Side-chain swaps in a nanobody against Oceanospirillum acylphosphatase

The target was acylphosphatase from Oceanospirillum, a small enzyme that hydrolyses acyl phosphates. The binder was a 118-residue nanobody, numbered sequentially rather than by an antibody scheme.

Target sequence: MQSIAKIALVKGRVQGVWYRKNTQQQALKLGLTGWAMNRKDGSVEVYAQGSNDAVDSLMQWLWKGSPLSRVDHVSIEQAEPVDITSFEVR

Starting nanobody: ELQLVESGGGLVQAGGSLTVSCAASGRSISLYFMGWSRQAPGKERELVAVIDLGGIPIYADTVKGRFTISRDNAKNTLYLQMNSLKPEDTAMYYCAAEGPYVGDDLYWGQGTQVTVSG

Predicted structure:
């Protein structure tokens, strides 16, 4: 079995609404490693690594986000696996 | 180094009003997205109000129209004015800050208890 990794860029009203923390909680439920990080342009970067099904589930969930967020767009790209054992809020 | 201390909680009758405050030290709150969350016994913590760097507030539907968040950057203090209180508003209320930049953490205070009777 192989782990896959994807990186997403989430645009909208996604900073200051605890989007990163909610993403971490969802990722941990799915058994994923990676991070959620605020970018300077107001977007949130999400890197997720794990089984294909779990990564795809998180990527779909990113359109929902945290309760107070408004997600306008999610762009997703393949990424290289990294040696990381947690899911971090950065 | 940002430290947050809530105060102003207490016992209030349903339909009443209460303002809770969050005094910050160590860093200016003007640098952060600020917010209030609450946690009722046996429930998950929920974010009820946030205010962005430009002062624009966003509220959870459960408190919209009843709660008002405000910040006073000169006093380094965040406020939550709560009107038309209901028993389901009973919770520990936490001041929270989220940094806008890479490497900034989420910060939380110790909380202040609000209990709504009746």
């Amino acid at each position: 079995m192989q782990s896959i990794a994807k990186i997403a860029l989430v645009k909208g009203r996604v900073q200051g609404v605890w989007y990163r923390k909610n993403t971490q909680q969802q990722a941990l439920k799915l058994g994923l490693t990676g991070w959620a990080m605020n970018r300077k342009d107001g977007s949130v970067e999400v890197y997720a690594q794990g089984s294909n099904d779990a990564v795809d589930s998180l990527m779909q969930w990113l359109w929902k986000g945290s309760p107070l967020s408004r997600v306008d767009h999610v762009s997703i790209e393949q990424a290289e696996p990294v040696d990381i054992t947690s899911f971090e809020v950065r | 180094e940002l430290q947050l201390v809530e105060s102003g909680g207490g016992l209030v009758q349903a339909g009443g009003s209460l303002t809770v405050s969050c005094a910050a030290s160590g860093r200016s709150i003007s640098l952060y997205f600020m917010g209030w969350s609450r946690q009722a016994p046996g429930k998950e913590r929920e974010l009820v109000a946030v205010i962005d760097l430009g002062g624009i507030p966003i509220y959870a539907d459960t408190v919209k129209g009843r709660f008002t968040i405000s910040r006073d950057n000169a006093k380094n203090t965040l406020y939550l004015q709560m009107n038309s209180l209901k028993p389901e508003d009973t919770a520990m209320y936490y001041c929270a800050a989220e940094g806008p930049y890479v490497g900034d953490d989420l910060y939380w205070g110790q909380g202040t208890q609000v209990t709504v009777s009746g």

The site on the target comprised loop residues Gln15, Gly16, Val17, Trp18, Lys40, Leu68 and Arg90, helical Arg20 and Lys21, and strand residues Arg13, Asn38, Arg39 and Val89. Initially, the nanobody surrounded the target's Trp18 with framework Leu47 and with Val50, Ala96, Glu98 and Leu106 from its binding loops (CDRs).

All structures and binding effects here came from computation, not experiment. Each step made swaps in the reference, the best nanobody so far, and was compared with it.

Step 1. With p.Phe33Leu in CDR1, predicted affinity fell sharply. The phenyl ring had rested against the target's Gln15 and Gly16, and the variant could not be placed reliably. Glycine leaves its backbone exposed, which a flat ring probably covered better than branched leucine.

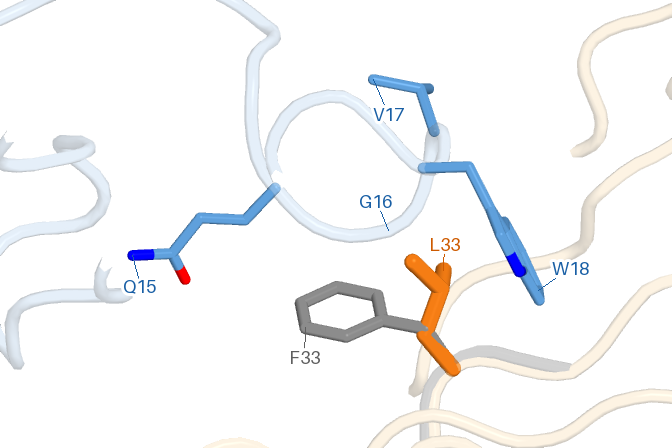
Swap p.Phe33Leu overlaid on the reference pose near target Gln15, Gly16 and Trp18, with the old side chain gray, the new orange and the target blue. Dashes in these pictures mark polar contacts in a single prediction; the description keeps to bonds found in a majority of the models.

Step 2. The swap p.Phe33Asp was predicted to bind far worse. No dependable complex emerged. Aspartate is short and costly to remove from water, so it was probably a poor cover for target Gln15 and Gly16.

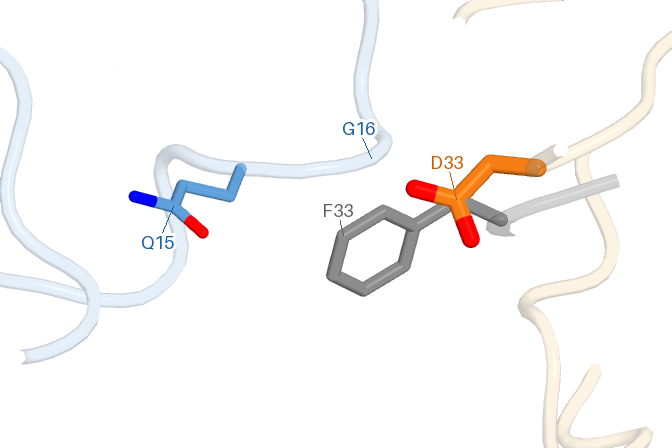
Swap p.Phe33Asp beside target Gln15 and Gly16.

Step 3. The pair p.Ile58Val/p.Gly103Pro outperformed the reference in silico and replaced it. In CDR2, the smaller valine kept isoleucine's contact with target Arg13. In CDR3, glycine had grazed target Arg90, whereas proline grazed Val89. Proline may have stiffened the loop, but the contacts did not explain the gain, and neither swap was tested alone.

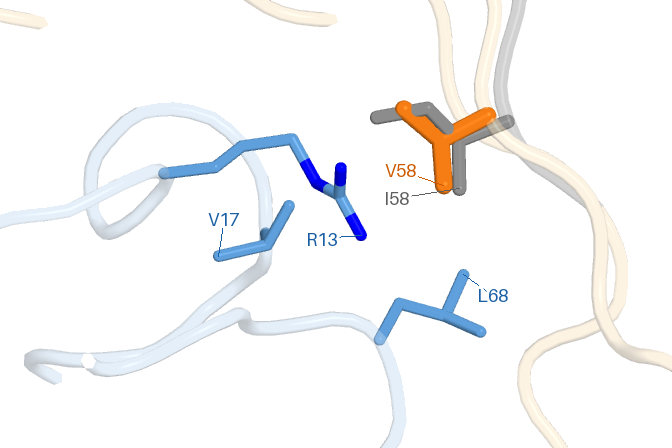
Swap p.Ile58Val near target Arg13, Val17 and Leu68.

Step 4. Combining p.Phe33Met/p.Gly99Glu gave a predicted loss. Methionine still lay against target Gln15 and Gly16, and CDR3 residue 99 kept its backbone hydrogen bond to target Arg20. Contacts even appeared elsewhere, including a hydrogen bond from binder Tyr101 to target Gln15, leaving the loss unexplained.

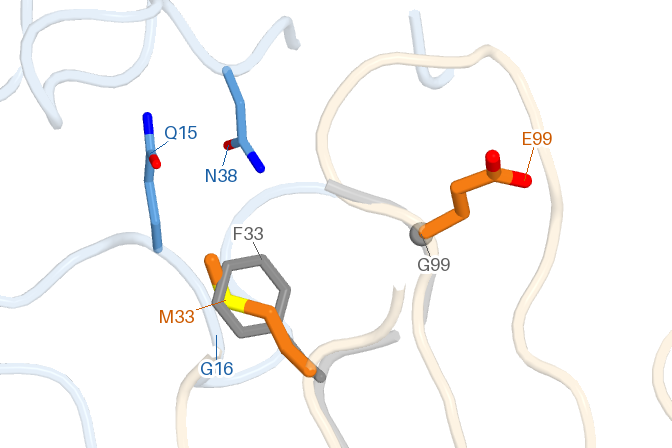
Swaps p.Phe33Met/p.Gly99Glu with target Gln15, Gly16 and Asn38.

Step 5. The variant p.Phe33Leu/p.Pro103Trp underperformed badly in silico. It gave up the ring on target Gln15 and Gly16 and the proline near target Val89, and its placement was uncertain. Leu33 had been damaging alone, so it may have sufficed here.

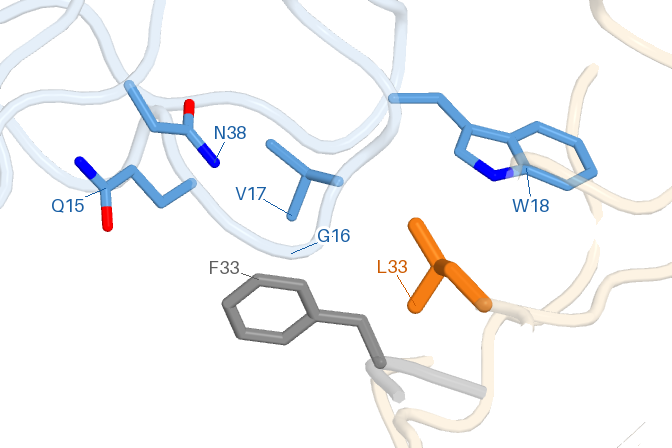
Swap p.Phe33Leu near target Gln15, Gly16, Trp18 and Asn38.

Step 6. Predicted affinity fell with p.Glu98Thr in CDR3. Threonine still touched target Trp18 but could not reproduce glutamate's salt bridge to target Arg20, a likely cause of the loss. Binder Leu106 also left target Lys21, and a new backbone hydrogen bond from binder Val102 to Arg20 did not compensate.

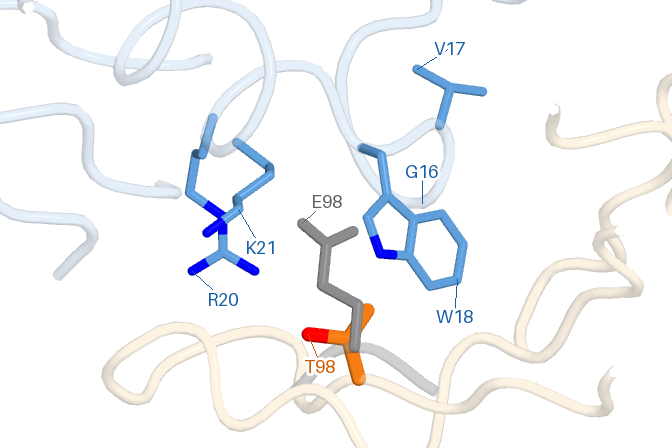
Swap p.Glu98Thr beside target Trp18, Arg20 and Lys21.

Step 7. Together, p.Glu98Val/p.Asp104Trp were predicted to be severely damaging. Both CDR3 acids had formed salt bridges with target Arg20, and Asp104 had also contacted target Val89. No reliable binding geometry remained, plausibly because two hydrophobic side chains offered the arginine no countercharge.

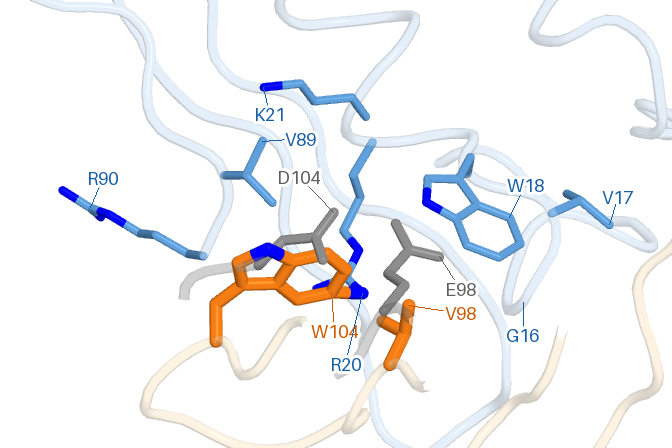
Swaps p.Glu98Val/p.Asp104Trp near target Trp18, Arg20 and Val89.

Step 8. The pair p.Ala96Ile/p.Glu98Phe brought a large predicted loss. Both original residues had lain against target Trp18, and the variant had no trustworthy fit. Added bulk may have crowded the tryptophan while the salt bridge to target Arg20 was removed, but these effects could not be separated.

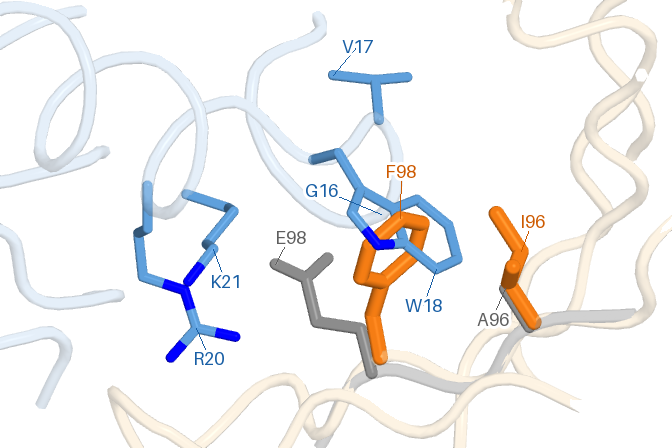
Swaps p.Ala96Ile/p.Glu98Phe overlaid on the reference pose near target Trp18 and Arg20.

Step 9. With p.Val50Leu/p.Leu106Glu, the nanobody was predicted to bind worse. In CDR2, leucine kept valine's contacts with target Trp18 and Leu68 and reached Val17 too. In CDR3, glutamate touched and hydrogen-bonded to Trp18 but lost leucine's contact with target Lys21. This step alone could not show which swap was responsible.

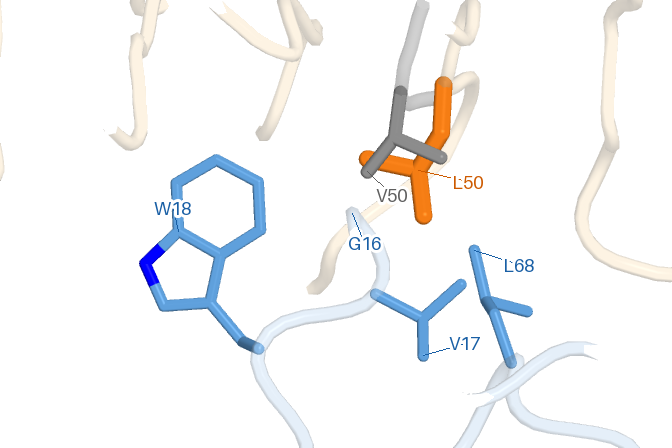
Swap p.Val50Leu among target Val17, Trp18 and Leu68.

Step 10. After p.Val50Asn/p.Leu106Ile, predicted affinity dropped steeply. The complex was too uncertain to read. Asparagine put a polar amide where valine had met the hydrophobic target residues Trp18 and Leu68, a plausible penalty, although isoleucine's different branching beside Trp18 may also have mattered.

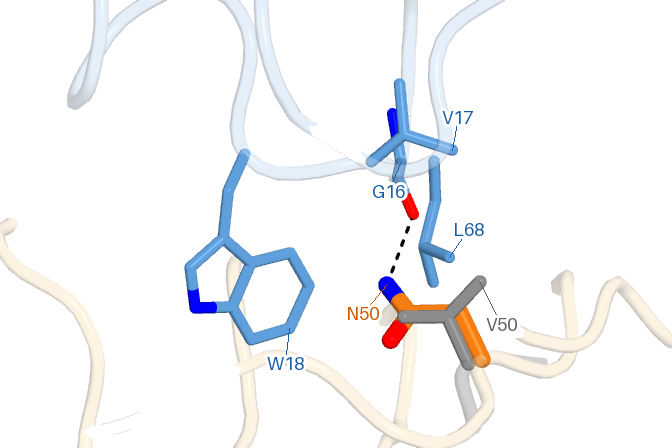
Swap p.Val50Asn among target Val17, Trp18 and Leu68.

Step 11. The single swap p.Glu98Met was predicted to bind much worse. Like threonine, methionine retained contact with target Trp18 without the salt bridge to Arg20, again suggesting that charge mattered. The contacts did not reveal why methionine cost more.

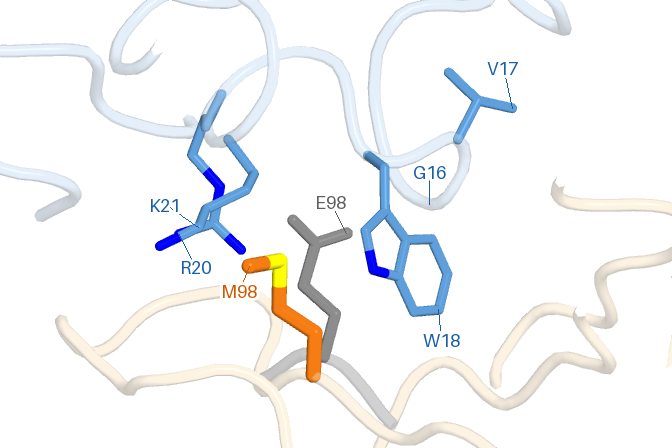
Swap p.Glu98Met beside target Trp18, Arg20 and Lys21.

Step 12. On its own, p.Leu106Glu gave a predicted gain and entered the reference. Leucine's packing against target Trp18 and Lys21 gave way to a hydrogen bond with Trp18, while binder Pro103 settled against target Arg90. A carboxylate may have suited the indole NH and the basic surroundings. This implicated p.Val50Leu in step 9, despite its extra contact.

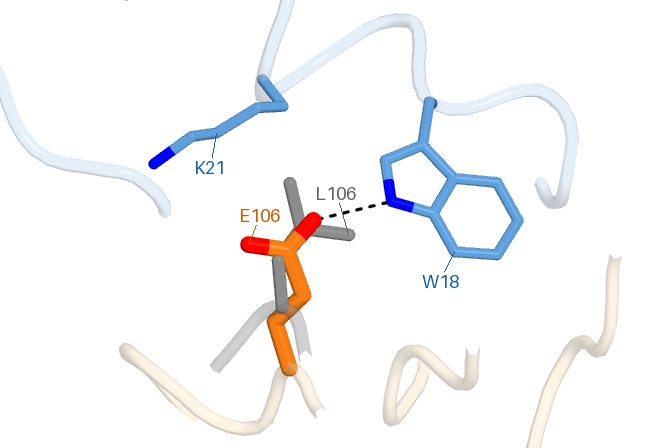
Swap p.Leu106Glu with target Trp18 and Lys21.

Step 13. Predicted affinity rose with p.Gly99Ala/p.Glu106Tyr, and both swaps were carried forward. Alanine preserved the backbone hydrogen bond to target Arg20. Tyrosine traded glutamate's hydrogen bond for packing across target Trp18, Lys21 and Val89, and binder Asp104 gained a salt bridge to Lys21. Broader coverage, a less flexible loop or both could have helped.

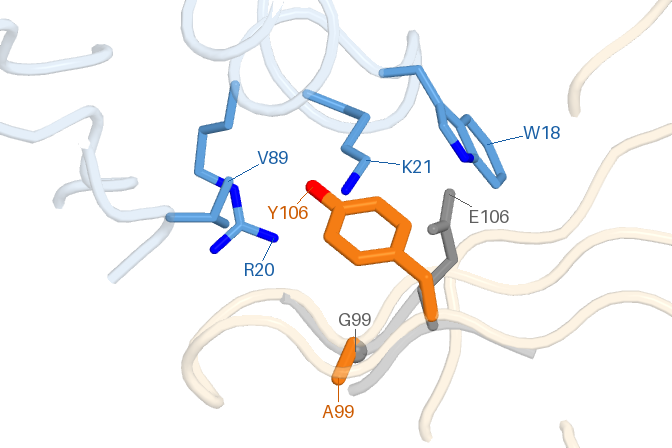
Swaps p.Gly99Ala/p.Glu106Tyr with target Trp18, Arg20, Lys21 and Val89.

Step 14. The CDR3 pair p.Tyr101Glu/p.Pro103Ile underperformed by a wide margin in silico. Tyrosine had leaned on target Asn38 and Lys40, whereas glutamate only brushed Lys40 and Arg90. Isoleucine kept proline's contact with target Arg90 and added Val89, but binder Asp104 lost its bridge to target Lys21. Lost ring packing or an altered loop shape may have outweighed the complementary charge.

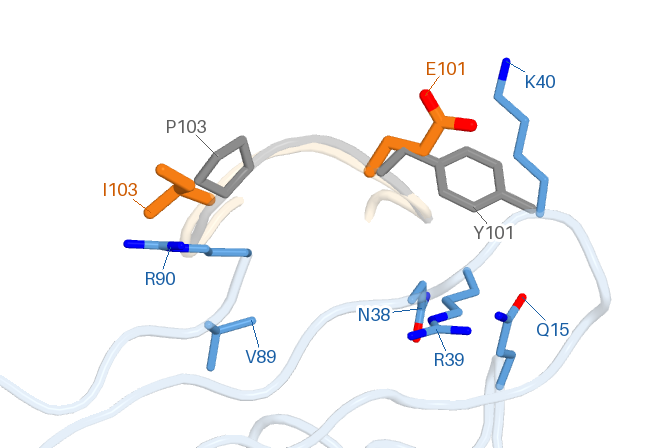
Swaps p.Tyr101Glu/p.Pro103Ile near target Asn38, Lys40, Val89 and Arg90.

Step 15. In CDR1, p.Gly35Ala was predicted to be tolerated, with essentially no change, so the reference stayed. The added methyl met target Trp18, which glycine had scarcely reached. However, binder Val50 lost contact with Trp18 and binder Leu47 with target Leu68, perhaps cancelling any benefit.

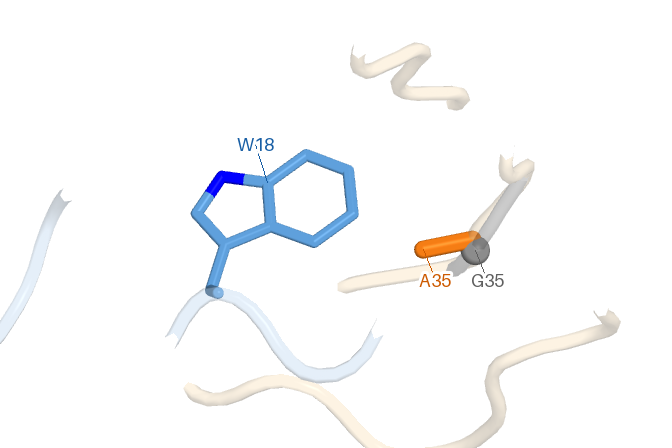
Swap p.Gly35Ala beside target Trp18.

Step 16. The combination p.Met34Val/p.Asp104Phe was predicted to be highly damaging. In CDR1, residue 34 lost a marginal contact with target Trp18, and binder Val50 also withdrew from that ring. Phenylalanine only skimmed target Val89, forfeiting aspartate's backbone hydrogen bond there and its salt bridge to target Lys21. Those polar losses offered a plausible explanation, though neither swap was isolated.

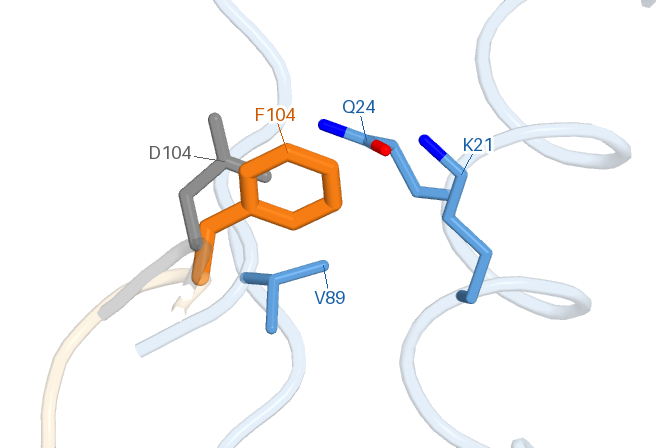
Swap p.Asp104Phe near target Lys21, Gln24 and Val89.

Step 17. Repeated on the current reference, p.Phe33Leu/p.Pro103Trp again produced a large predicted loss. This time the contacts were readable: leucine reached target Gly16 but no longer Gln15, while tryptophan retained proline's contact with target Arg90. That fitted the idea that leucine covered too little of the target loop.

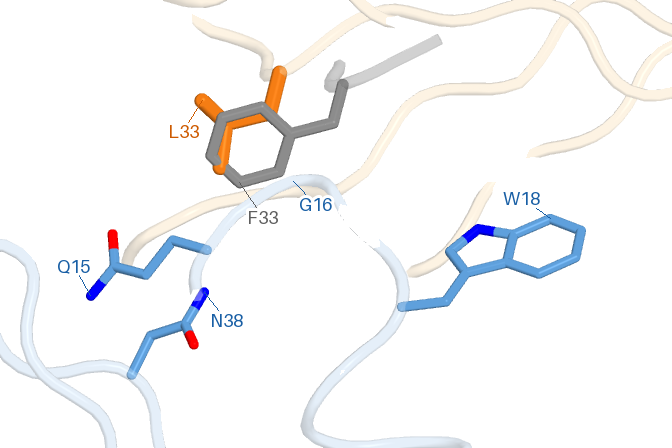
Swap p.Phe33Leu with target Gln15, Gly16, Trp18 and Asn38.

Step 18. The variant p.Phe33Met/p.Val50Pro was predicted to bind far worse. Methionine maintained contact with target Gln15 and Gly16, while proline kept target Leu68 but lost Trp18. Binder Glu98 also left Trp18, and binder Asp104 lost its salt bridge. New contacts from binder Leu47 to target Val17 and binder Trp108 to Trp18 suggested that the interface had shifted.

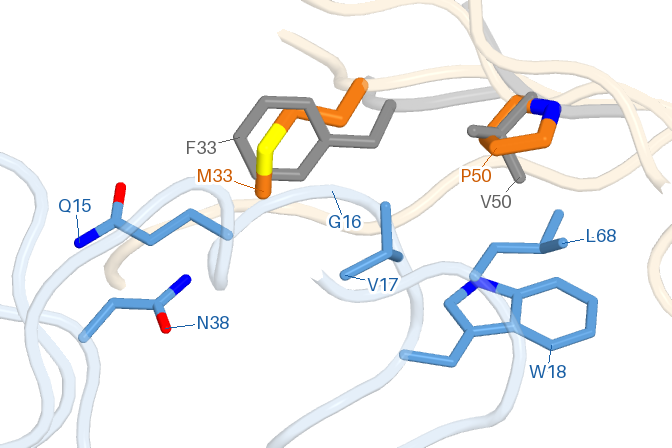
Swaps p.Phe33Met/p.Val50Pro near target Gln15, Gly16, Trp18 and Leu68.

The best design overall came from step 13. It carried p.Ile58Val/p.Gly99Ala/p.Gly103Pro/p.Leu106Tyr, had a confidently modelled interface and was predicted to bind far better than the start.

Final nanobody: ELQLVESGGGLVQAGGSLTVSCAASGRSISLYFMGWSRQAPGKERELVAVIDLGGIPVYADTVKGRFTISRDNAKNTLYLQMNSLKPEDTAMYYCAAEAPYVPDDYYWGQGTQVTVSG

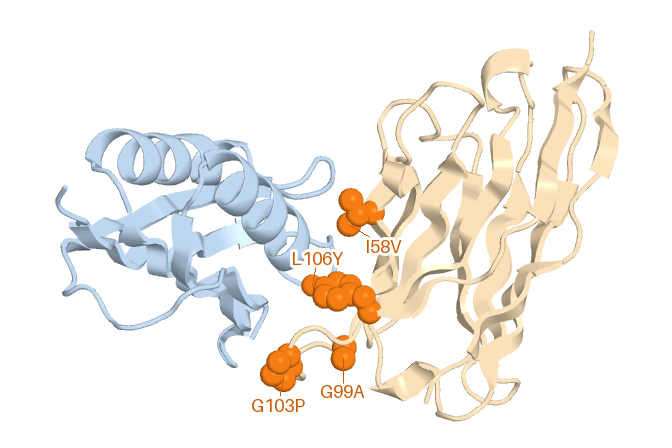
The whole final complex, with the target pale blue, the binder pale orange and side chains differing from the start as orange spheres.

The predictions favored a binder that enclosed target Trp18 with hydrophobic Leu47, compact Val50 and Ala96, and Tyr106, whose ring also reached target Lys21 and Val89. Glutamate at 106 was another option preferred to leucine. They favored aromatic rings at binder 33, over target Gln15 and Gly16, and less certainly at 101, against target Asn38 and Lys40. Acids at binder 98 and 104 paired with target Arg20 and Lys21. Binder Val58 and Pro103 met target Arg13 and Arg90, while the backbones of binder Ala99, Pro100 and Asp104 hydrogen-bonded to target Arg20, Asn38 and Val89, respectively.

The predictions argued most directly against losing the ring at 33, neutralizing 98 or enlarging 50 to leucine. Paired swaps also cautioned against asparagine or proline at 50 and bulky hydrophobic residues at 96, 103 or 104. Extra contacts alone were no assurance of a predicted gain.